Nanobody mutations against a bacterial L-rhamnose mutarotase

This site on bacterial L-rhamnose mutarotase mixes hydrophobic side chains with acidic ones across strands, helices and loops. The chemical problem is to cover the greasy surface without leaving nearby carboxylates cut off from water and short of a partner. All structures and binding outcomes here are computational estimates, and none has been measured.

Target sequence: MARVGFSMQLKAGNEVEYKKRHDEIWPDLQDLLKEVGIRNYSIYRQRLSLFGYLEIDDPSALERLPEEELMKKWWRYMEPLMECNEDSSPKMTALEETFHLD

Starting nanobody: EVQVVESGGGLVQPGGSLRLSCAASGFGDEFEQAFIGWYRQAPGNQHERVAIIAFDDSTRYPDSVKGRFTISRDNAKNTGYLQMNSLKSEDTAVYYCAASEFFSASGKYWGQGTQVTVSS

Predicted structure:
């Protein structure tokens, strides 16, 4: 089981809309994320900085997501709200775990 | 800039073994958080992913190489490896190493490739 931390960046003015879209997450996308093995997935925000945390038993399974058309569709949908790569995926910075307590 | 360089390719007889290396530079301390993948392409074919290793050393392989290929990494050396055993003529291809951040479409940083030829 691995713990994954990462950061992303919103564009100004999109804080409420970002939350709304995740509150209304597509049921099929929710199912895909669970099928990959993602659990305890939370995204925190301070100003325009986003901080994600998730747990996954097999992190190599995350490489499925860029290949899934549903995931690509979600990224294109969210692209106007945030800083993204050329393929519309969010720009992500991996965060190093410096402390863990069970 | 991040650079990835493959080495260790060559000519080998069927049943033989090769070990490929994937040396990364410019990652600094972030190499240990990257995914490392090995891909291959024979003439006229698309790229095929043959191994991936995540930051926690978890791995995935397609059935075509499972049990014969082993991916590993040495974070102190910023290097990934692909051990290829029991090689077959159909393993002949150019092999590419790629390094990527989480959730990226395919590898962000690709090497130039190393030729592996399995000749009976």
């Amino acid at each position: 089981m691995a713990r994954v931390g990462f950061s992303m960046q919103l564009k100004a003015g999109n804080e409420v809309e970002y939350k709304k879209r995740h509150d209304e997450i597509w049921p099929d996308l929710q199912d895909l994320l669970k099928e990959v093995g993602i659990r305890n997935y939370s995204i925190y925000r301070q100003r325009l900085s986003l901080f994600g945390y998730l747990e996954i038993d097999d992190p190599s399974a995350l490489e499925r997501l860029p290949e899934e058309e549903l995931m690509k569709k979600w990224w294109r949908y969210m692209e106007p709200l945030m800083e993204c790569n050329e393929d519309s995926s969010p720009k992500m910075t991996a965060l190093e775990e410096t402390f863990h307590l069970d | 800039e991040v650079q990835v360089v493959e080495s260790g390719g060559g000519l080998v007889q069927p049943g033989g073994s090769l070990r490929l290396s994937c040396a990364a530079s410019g990652f600094g301390d972030e190499f240990e958080q990257a995914f490392i993948g090995w891909y291959r392409q024979a003439p006229g074919n698309q790229h095929e992913r043959v191994a991936i290793i995540a930051f926690d050393d978890s791995t995935r392989y397609p059935d075509s190489v499972k049990g014969r290929f082993t991916i590993s990494r040495d974070n102190a050396k910023n290097t990934g490896y692909l051990q290829m055993n029991s090689l077959k003529s159909e393993d002949t291809a150019v092999y590419y190493c790629a390094a990527s951040e989480f959730f990226s479409a395919s590898g962000k940083y690709w090497g130039q490739g190393t030729q592996v030829t399995v000749s009976s």

Numbering is sequential along each chain, without an antibody scheme. At the start, binder Phe35 in CDR1 and Phe55 in CDR2 both meet target Pro59, while Phe102 and Phe103 in CDR3 reach the target's strands. Binder Arg49 and Arg60 form salt bridges with target Glu67 and Asp58, respectively. Each mutant is made from the best design so far.

Mutant 1. Serine 58 to isoleucine, in CDR2, is less likely to bind than the starting design, by the model. The serine hydrogen bonds to target Asp58, and the mutant cannot be placed reliably. Putting a branched hydrocarbon where a hydroxyl meets a carboxylate probably explains the loss. Serine stays.

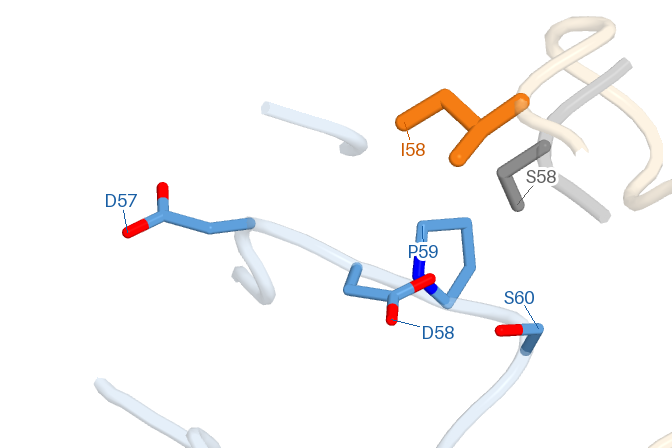
Serine 58 to isoleucine near target Asp58 and Pro59, with the old side chain gray, the new one orange and target residues blue. Dashes in these pictures mark polar contacts in a single prediction; the text follows the consensus of the predictions, so the two can differ.

Mutant 2. Arginine 60 to lysine in CDR2, with lysine 108 to glutamine in CDR3, is inferior by the score. Binder Arg60 pairs with target Asp58 and rests against target Ser60, while binder Lys108 has no steady partner. The mutant's position is uncertain, so neither mutation can be singled out, and both are dropped.

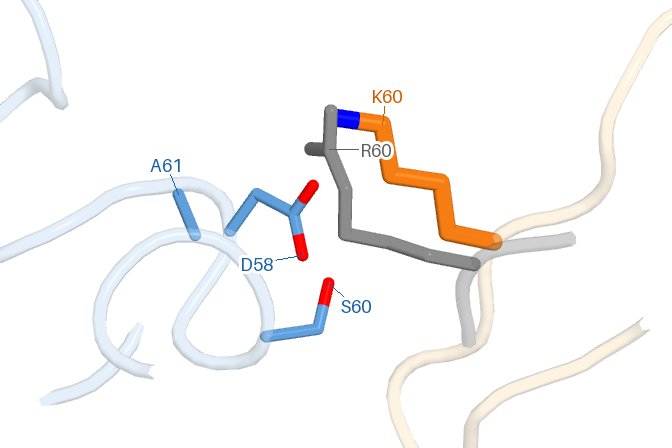
Arginine 60 to lysine, with target Asp58, Ser60 and Ala61.

Mutant 3. Phenylalanine 103 to leucine and serine 104 to glycine, both in CDR3, leave the score about level. Leucine keeps the ring's contacts with target Phe6, Leu62 and Met92 but loses Leu65. Binder position 104 only grazes target Pro66 either way. A smaller hydrophobe appears adequate here, but the starting design stays.

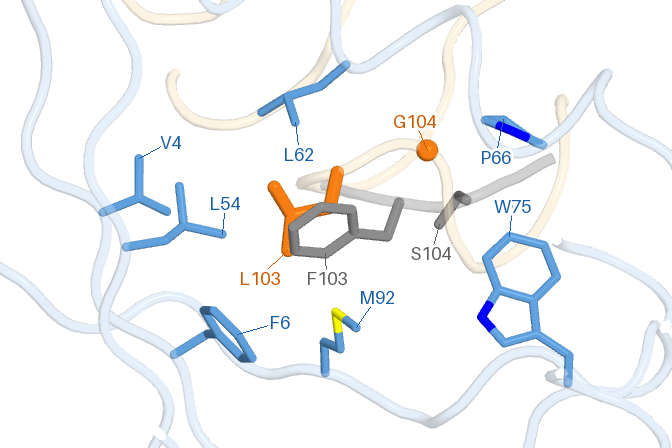
Phenylalanine 103 to leucine and serine 104 to glycine, with target Phe6, Leu62, Pro66 and Met92.

Mutant 4. With alanine 54 to serine in CDR2 and glutamate 101 to aspartate in CDR3, the model rates the nanobody less likely to bind. Binder Ala54 sits against target Pro59 and Ser60, whereas binder Glu101 hardly reaches target Met92. A hydroxyl may suit the alanine's spot poorly, though no dependable complex emerges to show it. Neither mutation is kept.

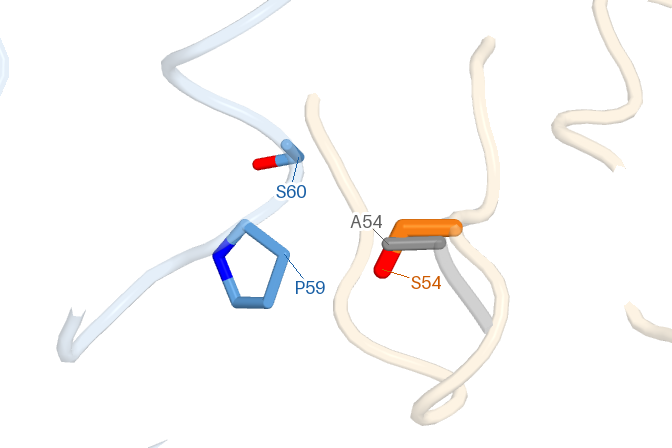
Alanine 54 to serine, beside target Pro59 and Ser60.

Mutant 5. Glutamate 101 to threonine plus phenylalanine 103 to valine is inferior by the score and is set aside. The binder's ring spans target Phe6, Leu62, Leu65 and Met92, and the mutant has no clear placement. Valine may be too short to reach what leucine can, although the threonine could also contribute.

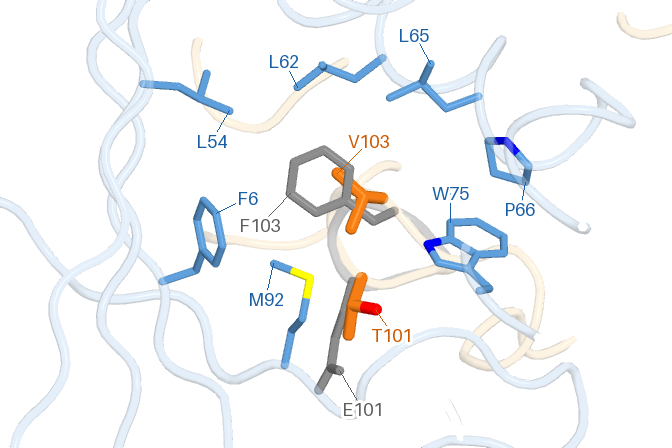
Phenylalanine 103 to valine and glutamate 101 to threonine, with target Phe6, Leu62, Leu65 and Met92.

Mutant 6. Phenylalanine 102 to leucine, in CDR3, is more likely to bind, by the model. The ring lies on target Val4 and Ala94, while leucine meets target Leu62. Elsewhere, binder Arg49 gains a salt bridge to target Glu63, binder Ser106 reaches target Asp87, and binder Phe103 leaves target Leu65. The smaller side chain may let the loop settle differently. This becomes the best design so far.

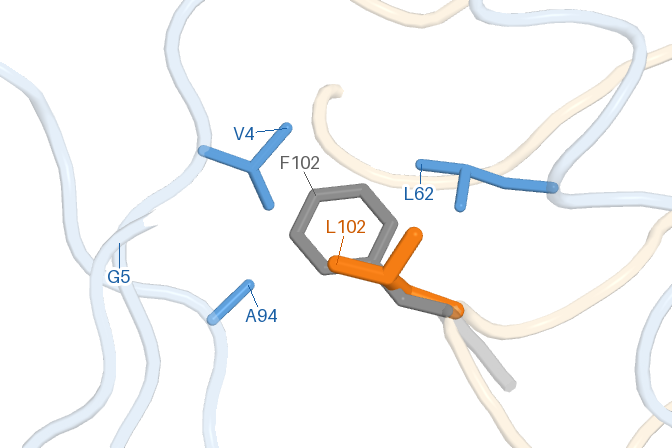
Phenylalanine 102 to leucine, among target Val4, Leu62 and Ala94.

Mutant 7. Glutamate 32 to lysine in CDR1, combined with phenylalanine 103 to aspartate, is far inferior by the score. Binder Glu32 lies near target Glu96, so lysine could ease a repulsion. Aspartate, however, brings charge to a position facing target Phe6, Leu62 and Met92. That seems the likelier cause, but the mutations come together and no reliable pose results. Both are discarded.

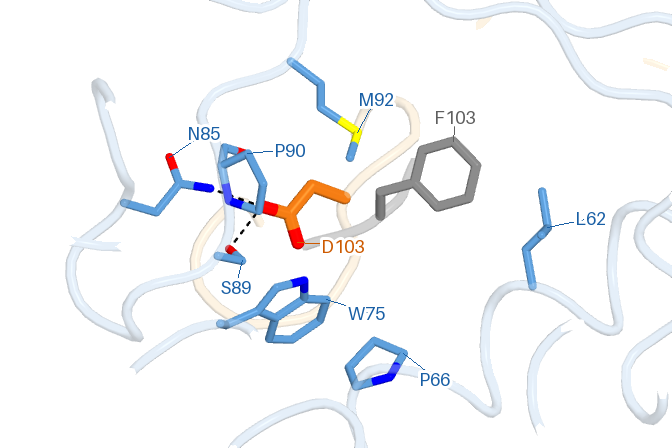
Phenylalanine 103 to aspartate, with target Leu62, Trp75 and Met92.

Mutant 8. Glutamate 30 to threonine in CDR1 and leucine 102 to phenylalanine make binding far less likely, by the model. Binder Glu30 has no stable contact, binder Leu102 touches target Leu62, and the mutant's docking is unresolved. Restoring the ring undoes the earlier gain, but the contacts do not explain why the drop is so large. Glu30 and Leu102 remain.

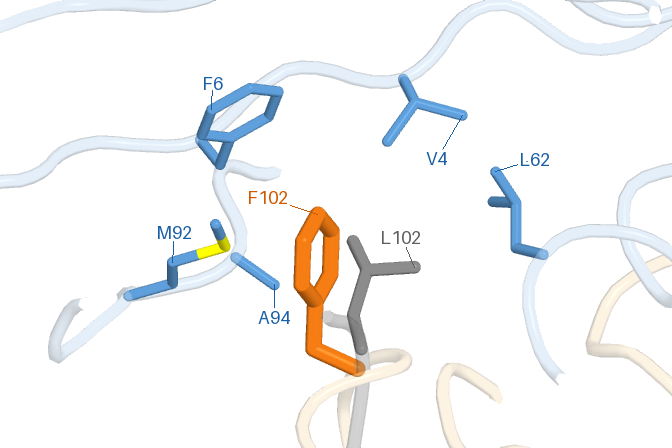
Leucine 102 to phenylalanine, with target Val4, Phe6, Leu62 and Ala94.

Mutant 9. Phenylalanine 35 to valine, with serine 100 to glutamate in CDR3, is far inferior by the score. Binder Phe35 covers target Pro59, Leu62 and Glu63, and binder Ser100 hydrogen bonds to that glutamate. The mutant finds no convincing fit, plausibly because it both shrinks the hydrophobic cover and sets acid against acid. It is dropped.

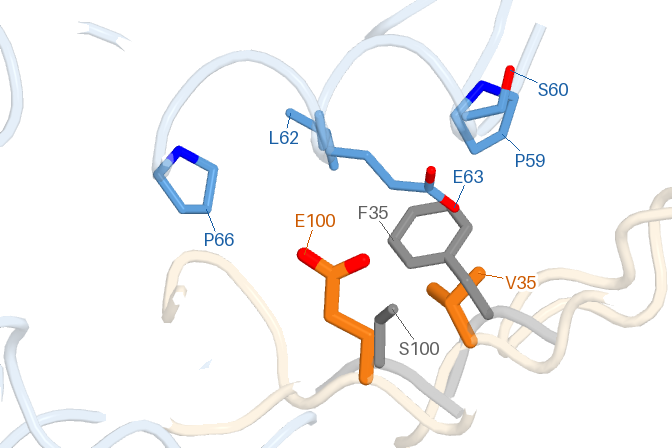
Phenylalanine 35 to valine and serine 100 to glutamate, with target Pro59, Leu62 and Glu63.

Mutant 10. Aspartate 56 to valine in CDR2, with serine 104 to tryptophan, is less likely to bind, by the model. Binder position 56 shifts from target Ala2 to Pro59. The serine skims target Pro66, Trp75 and the loop around Asp87, whereas tryptophan leans on target Glu63 and Pro66. CDR2 gains contacts, but binder Ser100 loses its hydrogen bond to Glu63, perhaps crowded out by the indole. Neither mutation goes forward.

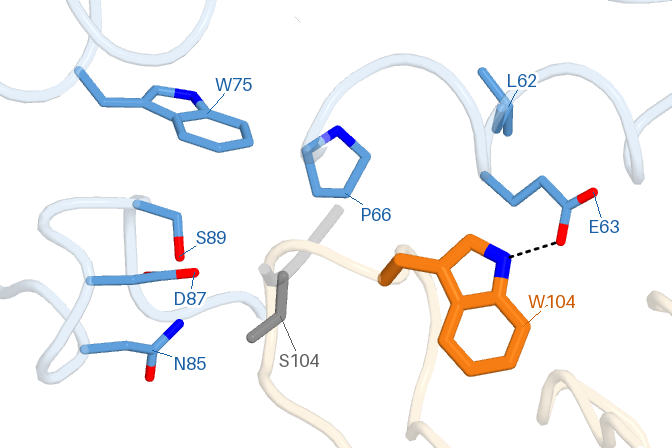
Serine 104 to tryptophan, with target Glu63, Pro66, Trp75 and Asp87.

Mutant 11. For phenylalanine 35 to lysine with serine 100 to aspartate, the score is far inferior. No trustworthy complex is predicted. Lysine would bring charge toward target Pro59 and Leu62, and aspartate would replace a hydrogen bond to target Glu63 with repulsion. Either could be responsible, and both are rejected.

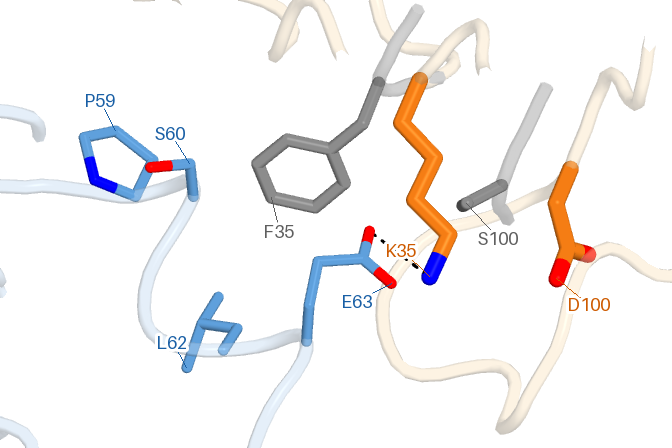
Phenylalanine 35 to lysine and serine 100 to aspartate, with target Pro59, Leu62 and Glu63.

Mutant 12. Glutamate 30 to aspartate with phenylalanine 55 to arginine is much less likely to bind, by the model. Binder Glu30 lacks a regular partner, while binder Phe55 nestles among target Ala2, Val4, Pro59 and Leu62. None of those side chains can offset a charge, so arginine is the main suspect, though the mutant's pose is uncertain. The pair is dropped.

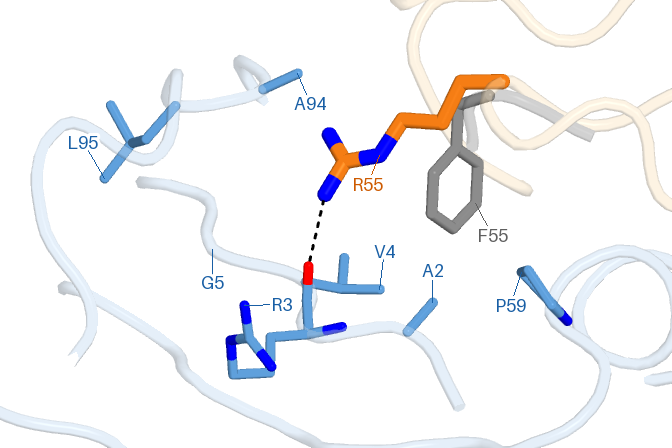
Phenylalanine 55 to arginine, near target Ala2, Val4 and Pro59.

Mutant 13. Serine 106 to histidine, in CDR3, is inferior by the score. Both residues lie against target Asp87 and hydrogen bond to it through backbone and side chain. The contacts do not account for the difference, and serine is retained.

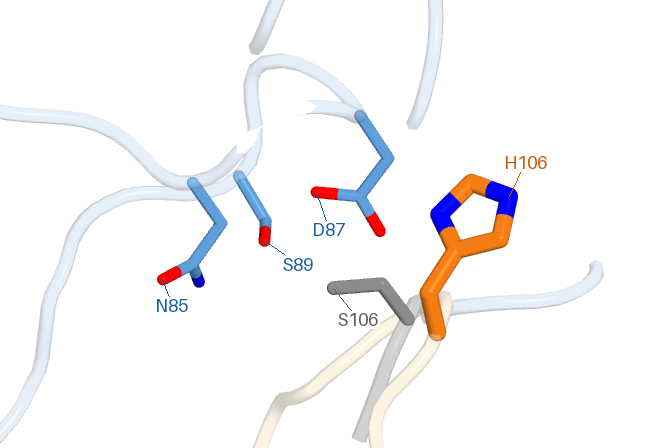
Serine 106 to histidine, with target Asn85, Asp87 and Ser89.

Mutant 14. Glutamine 33 to tryptophan, in CDR1, is superior by the score. Glutamine touches target Ala94, and the indole extends to Leu95 as well. Binder Ser100 now presses against target Glu63 and binder Phe103 reaches target Val4, although binder Arg49 loses its bridge to Glu63. Broader nonpolar coverage probably outweighs that loss. Trp33 joins Leu102 in the best design so far.

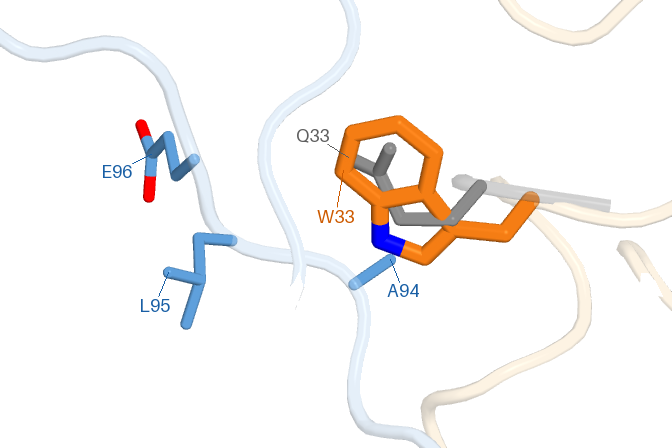
Glutamine 33 to tryptophan, with target Ala94, Leu95 and Glu96.

Mutant 15. Tryptophan 33 to leucine makes the nanobody far less likely to bind, by the model. Leucine keeps target Ala94 but misses Leu95, and binder Phe55 loses target Leu62, among other shifts. Hydrophobicity alone seems insufficient without the indole's reach. Tryptophan stays.

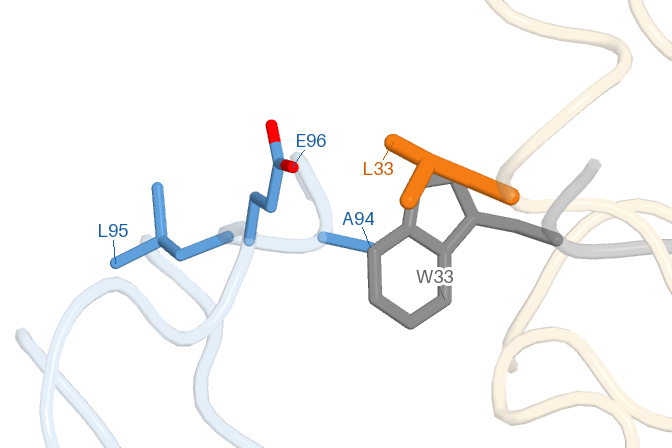
Tryptophan 33 to leucine, with target Ala94, Leu95 and Glu96.

Mutant 16. Tryptophan 33 to asparagine with lysine 108 to arginine is far inferior by the score. Binder Lys108 by now forms salt bridges with target Glu63 and Glu67, and arginine preserves them. Asparagine, like leucine, misses target Leu95, and binder Phe55 again leaves target Leu62. The parallel points to position 33 as the likely cause. Neither mutation is kept.

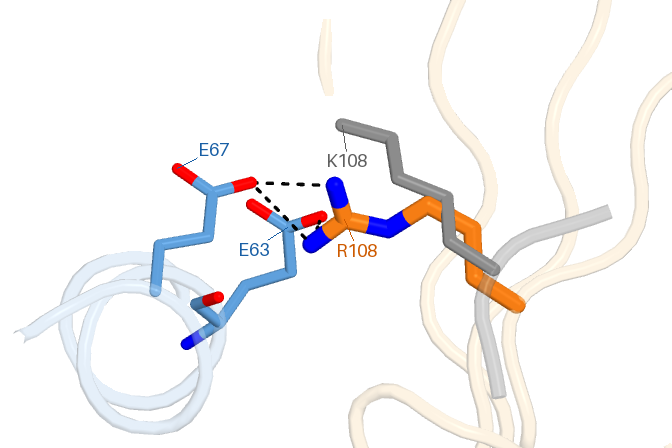
Lysine 108 to arginine, with target Glu63 and Glu67.

Mutant 17. Arginine 60 to asparagine is about as likely to bind as the best design so far, by the model. The salt bridge to target Asp58 gives way to hydrogen bonds with target Asp58 and Ser60. Given that lysine keeps the charge in the inferior mutant 2, well-placed polar groups may matter more here than charge itself. Arginine is retained.

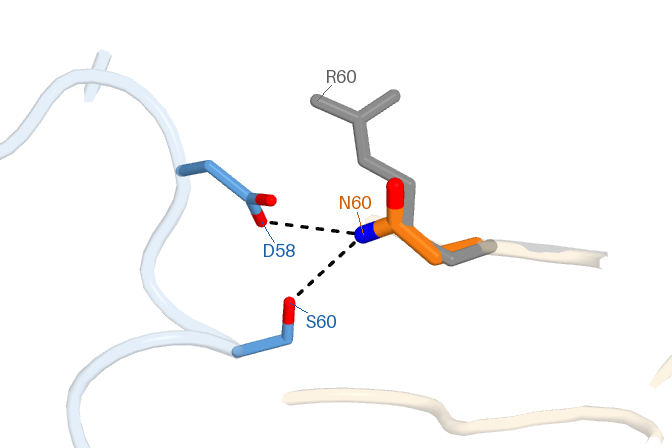
Arginine 60 to asparagine, beside target Asp58 and Ser60.

Mutant 18. Phenylalanine 35 to arginine is far inferior by the score. The ring lies across target Pro59, Ser60, Leu62 and Glu63, and with arginine the nanobody cannot be confidently positioned. This mutant isolates position 35 and suggests, in line with the valine and lysine mutants, that a large nonpolar face is needed despite the nearby acid. Phenylalanine stays.

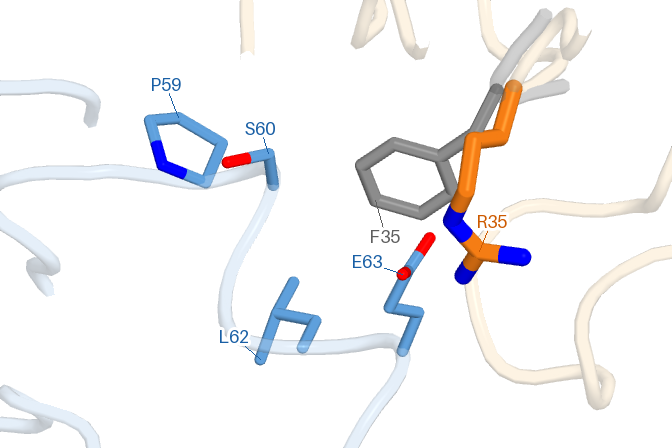
Phenylalanine 35 to arginine, with target Pro59, Ser60, Leu62 and Glu63.

Mutant 19. Serine 104 to arginine and alanine 105 to isoleucine, in CDR3, make binding more likely, by the model. Arginine replaces the serine's hydrogen bond to target Asp87 with a salt bridge and also touches target Asn85. Isoleucine trades target Pro66 for Lys72 and Trp75 while keeping a backbone hydrogen bond to Asp87. Binder Phe35 loses target Pro59, and binder Ser106 loses its side-chain bond to Asp87. Charge pairing and added packing may both help, and the mutations are carried forward together.

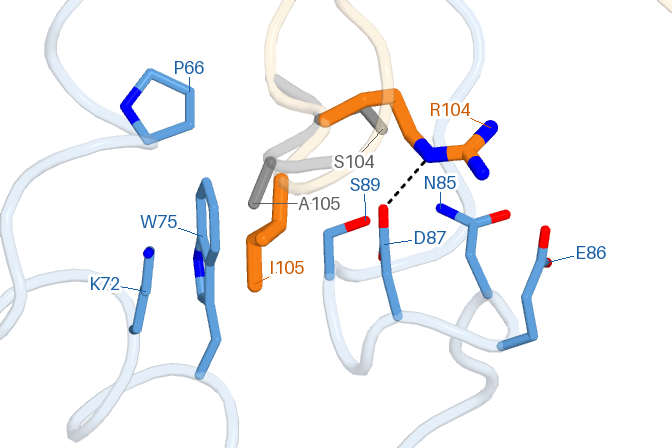
Serine 104 to arginine and alanine 105 to isoleucine, with target Lys72, Trp75, Asn85 and Asp87.

Mutant 19 is the best design overall and is far more likely to bind than the start, by the model. It carries glutamine 33 to tryptophan, phenylalanine 102 to leucine, serine 104 to arginine and alanine 105 to isoleucine.

Final nanobody: EVQVVESGGGLVQPGGSLRLSCAASGFGDEFEWAFIGWYRQAPGNQHERVAIIAFDDSTRYPDSVKGRFTISRDNAKNTGYLQMNSLKSEDTAVYYCAASELFRISGKYWGQGTQVTVSS

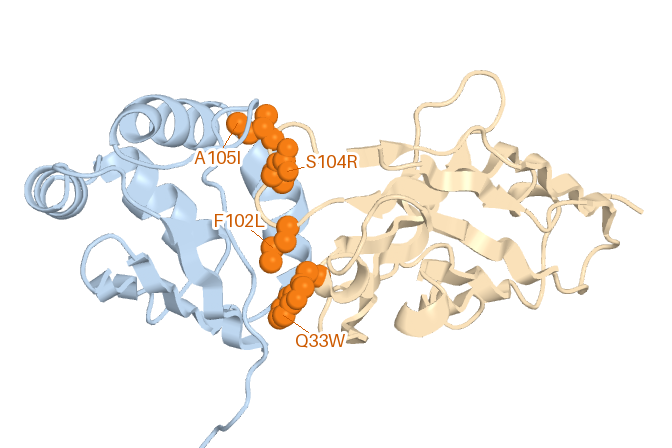
The whole final complex, with the target pale blue, the binder pale orange and side chains that differ from the start as orange spheres.

The predictions favor a hydrophobic center with side chains sized to each position. Binder Trp33 reaches target Ala94 and Leu95, binder Phe35 covers the target helix at Leu62, and binder Phe55 meets target Val4 and Pro59. Leucine is preferred to phenylalanine at binder position 102. Position 103 calls for a sizable hydrophobe, phenylalanine or perhaps leucine, against target Phe6, Leu62 and Met92.

Around that center, they favor hydrogen bond donors and positive charges facing the target's acids. Binder Arg60 or Asn60 serves target Asp58, binder Ser100 serves target Glu63, and binder Lys108 bridges target Glu63 and Glu67. Binder Arg104 and Ile105, favored as a pair, join Ser106 around target Asp87, with the isoleucine extending to target Trp75.

The predictions argue against arginine at binder position 35, a smaller residue at 33, isoleucine at 58 and histidine at 106. Less certainly, because the evidence comes from paired mutations, they also disfavor charge at 55 or 103, valine at 35 or 103, and an acid at 100.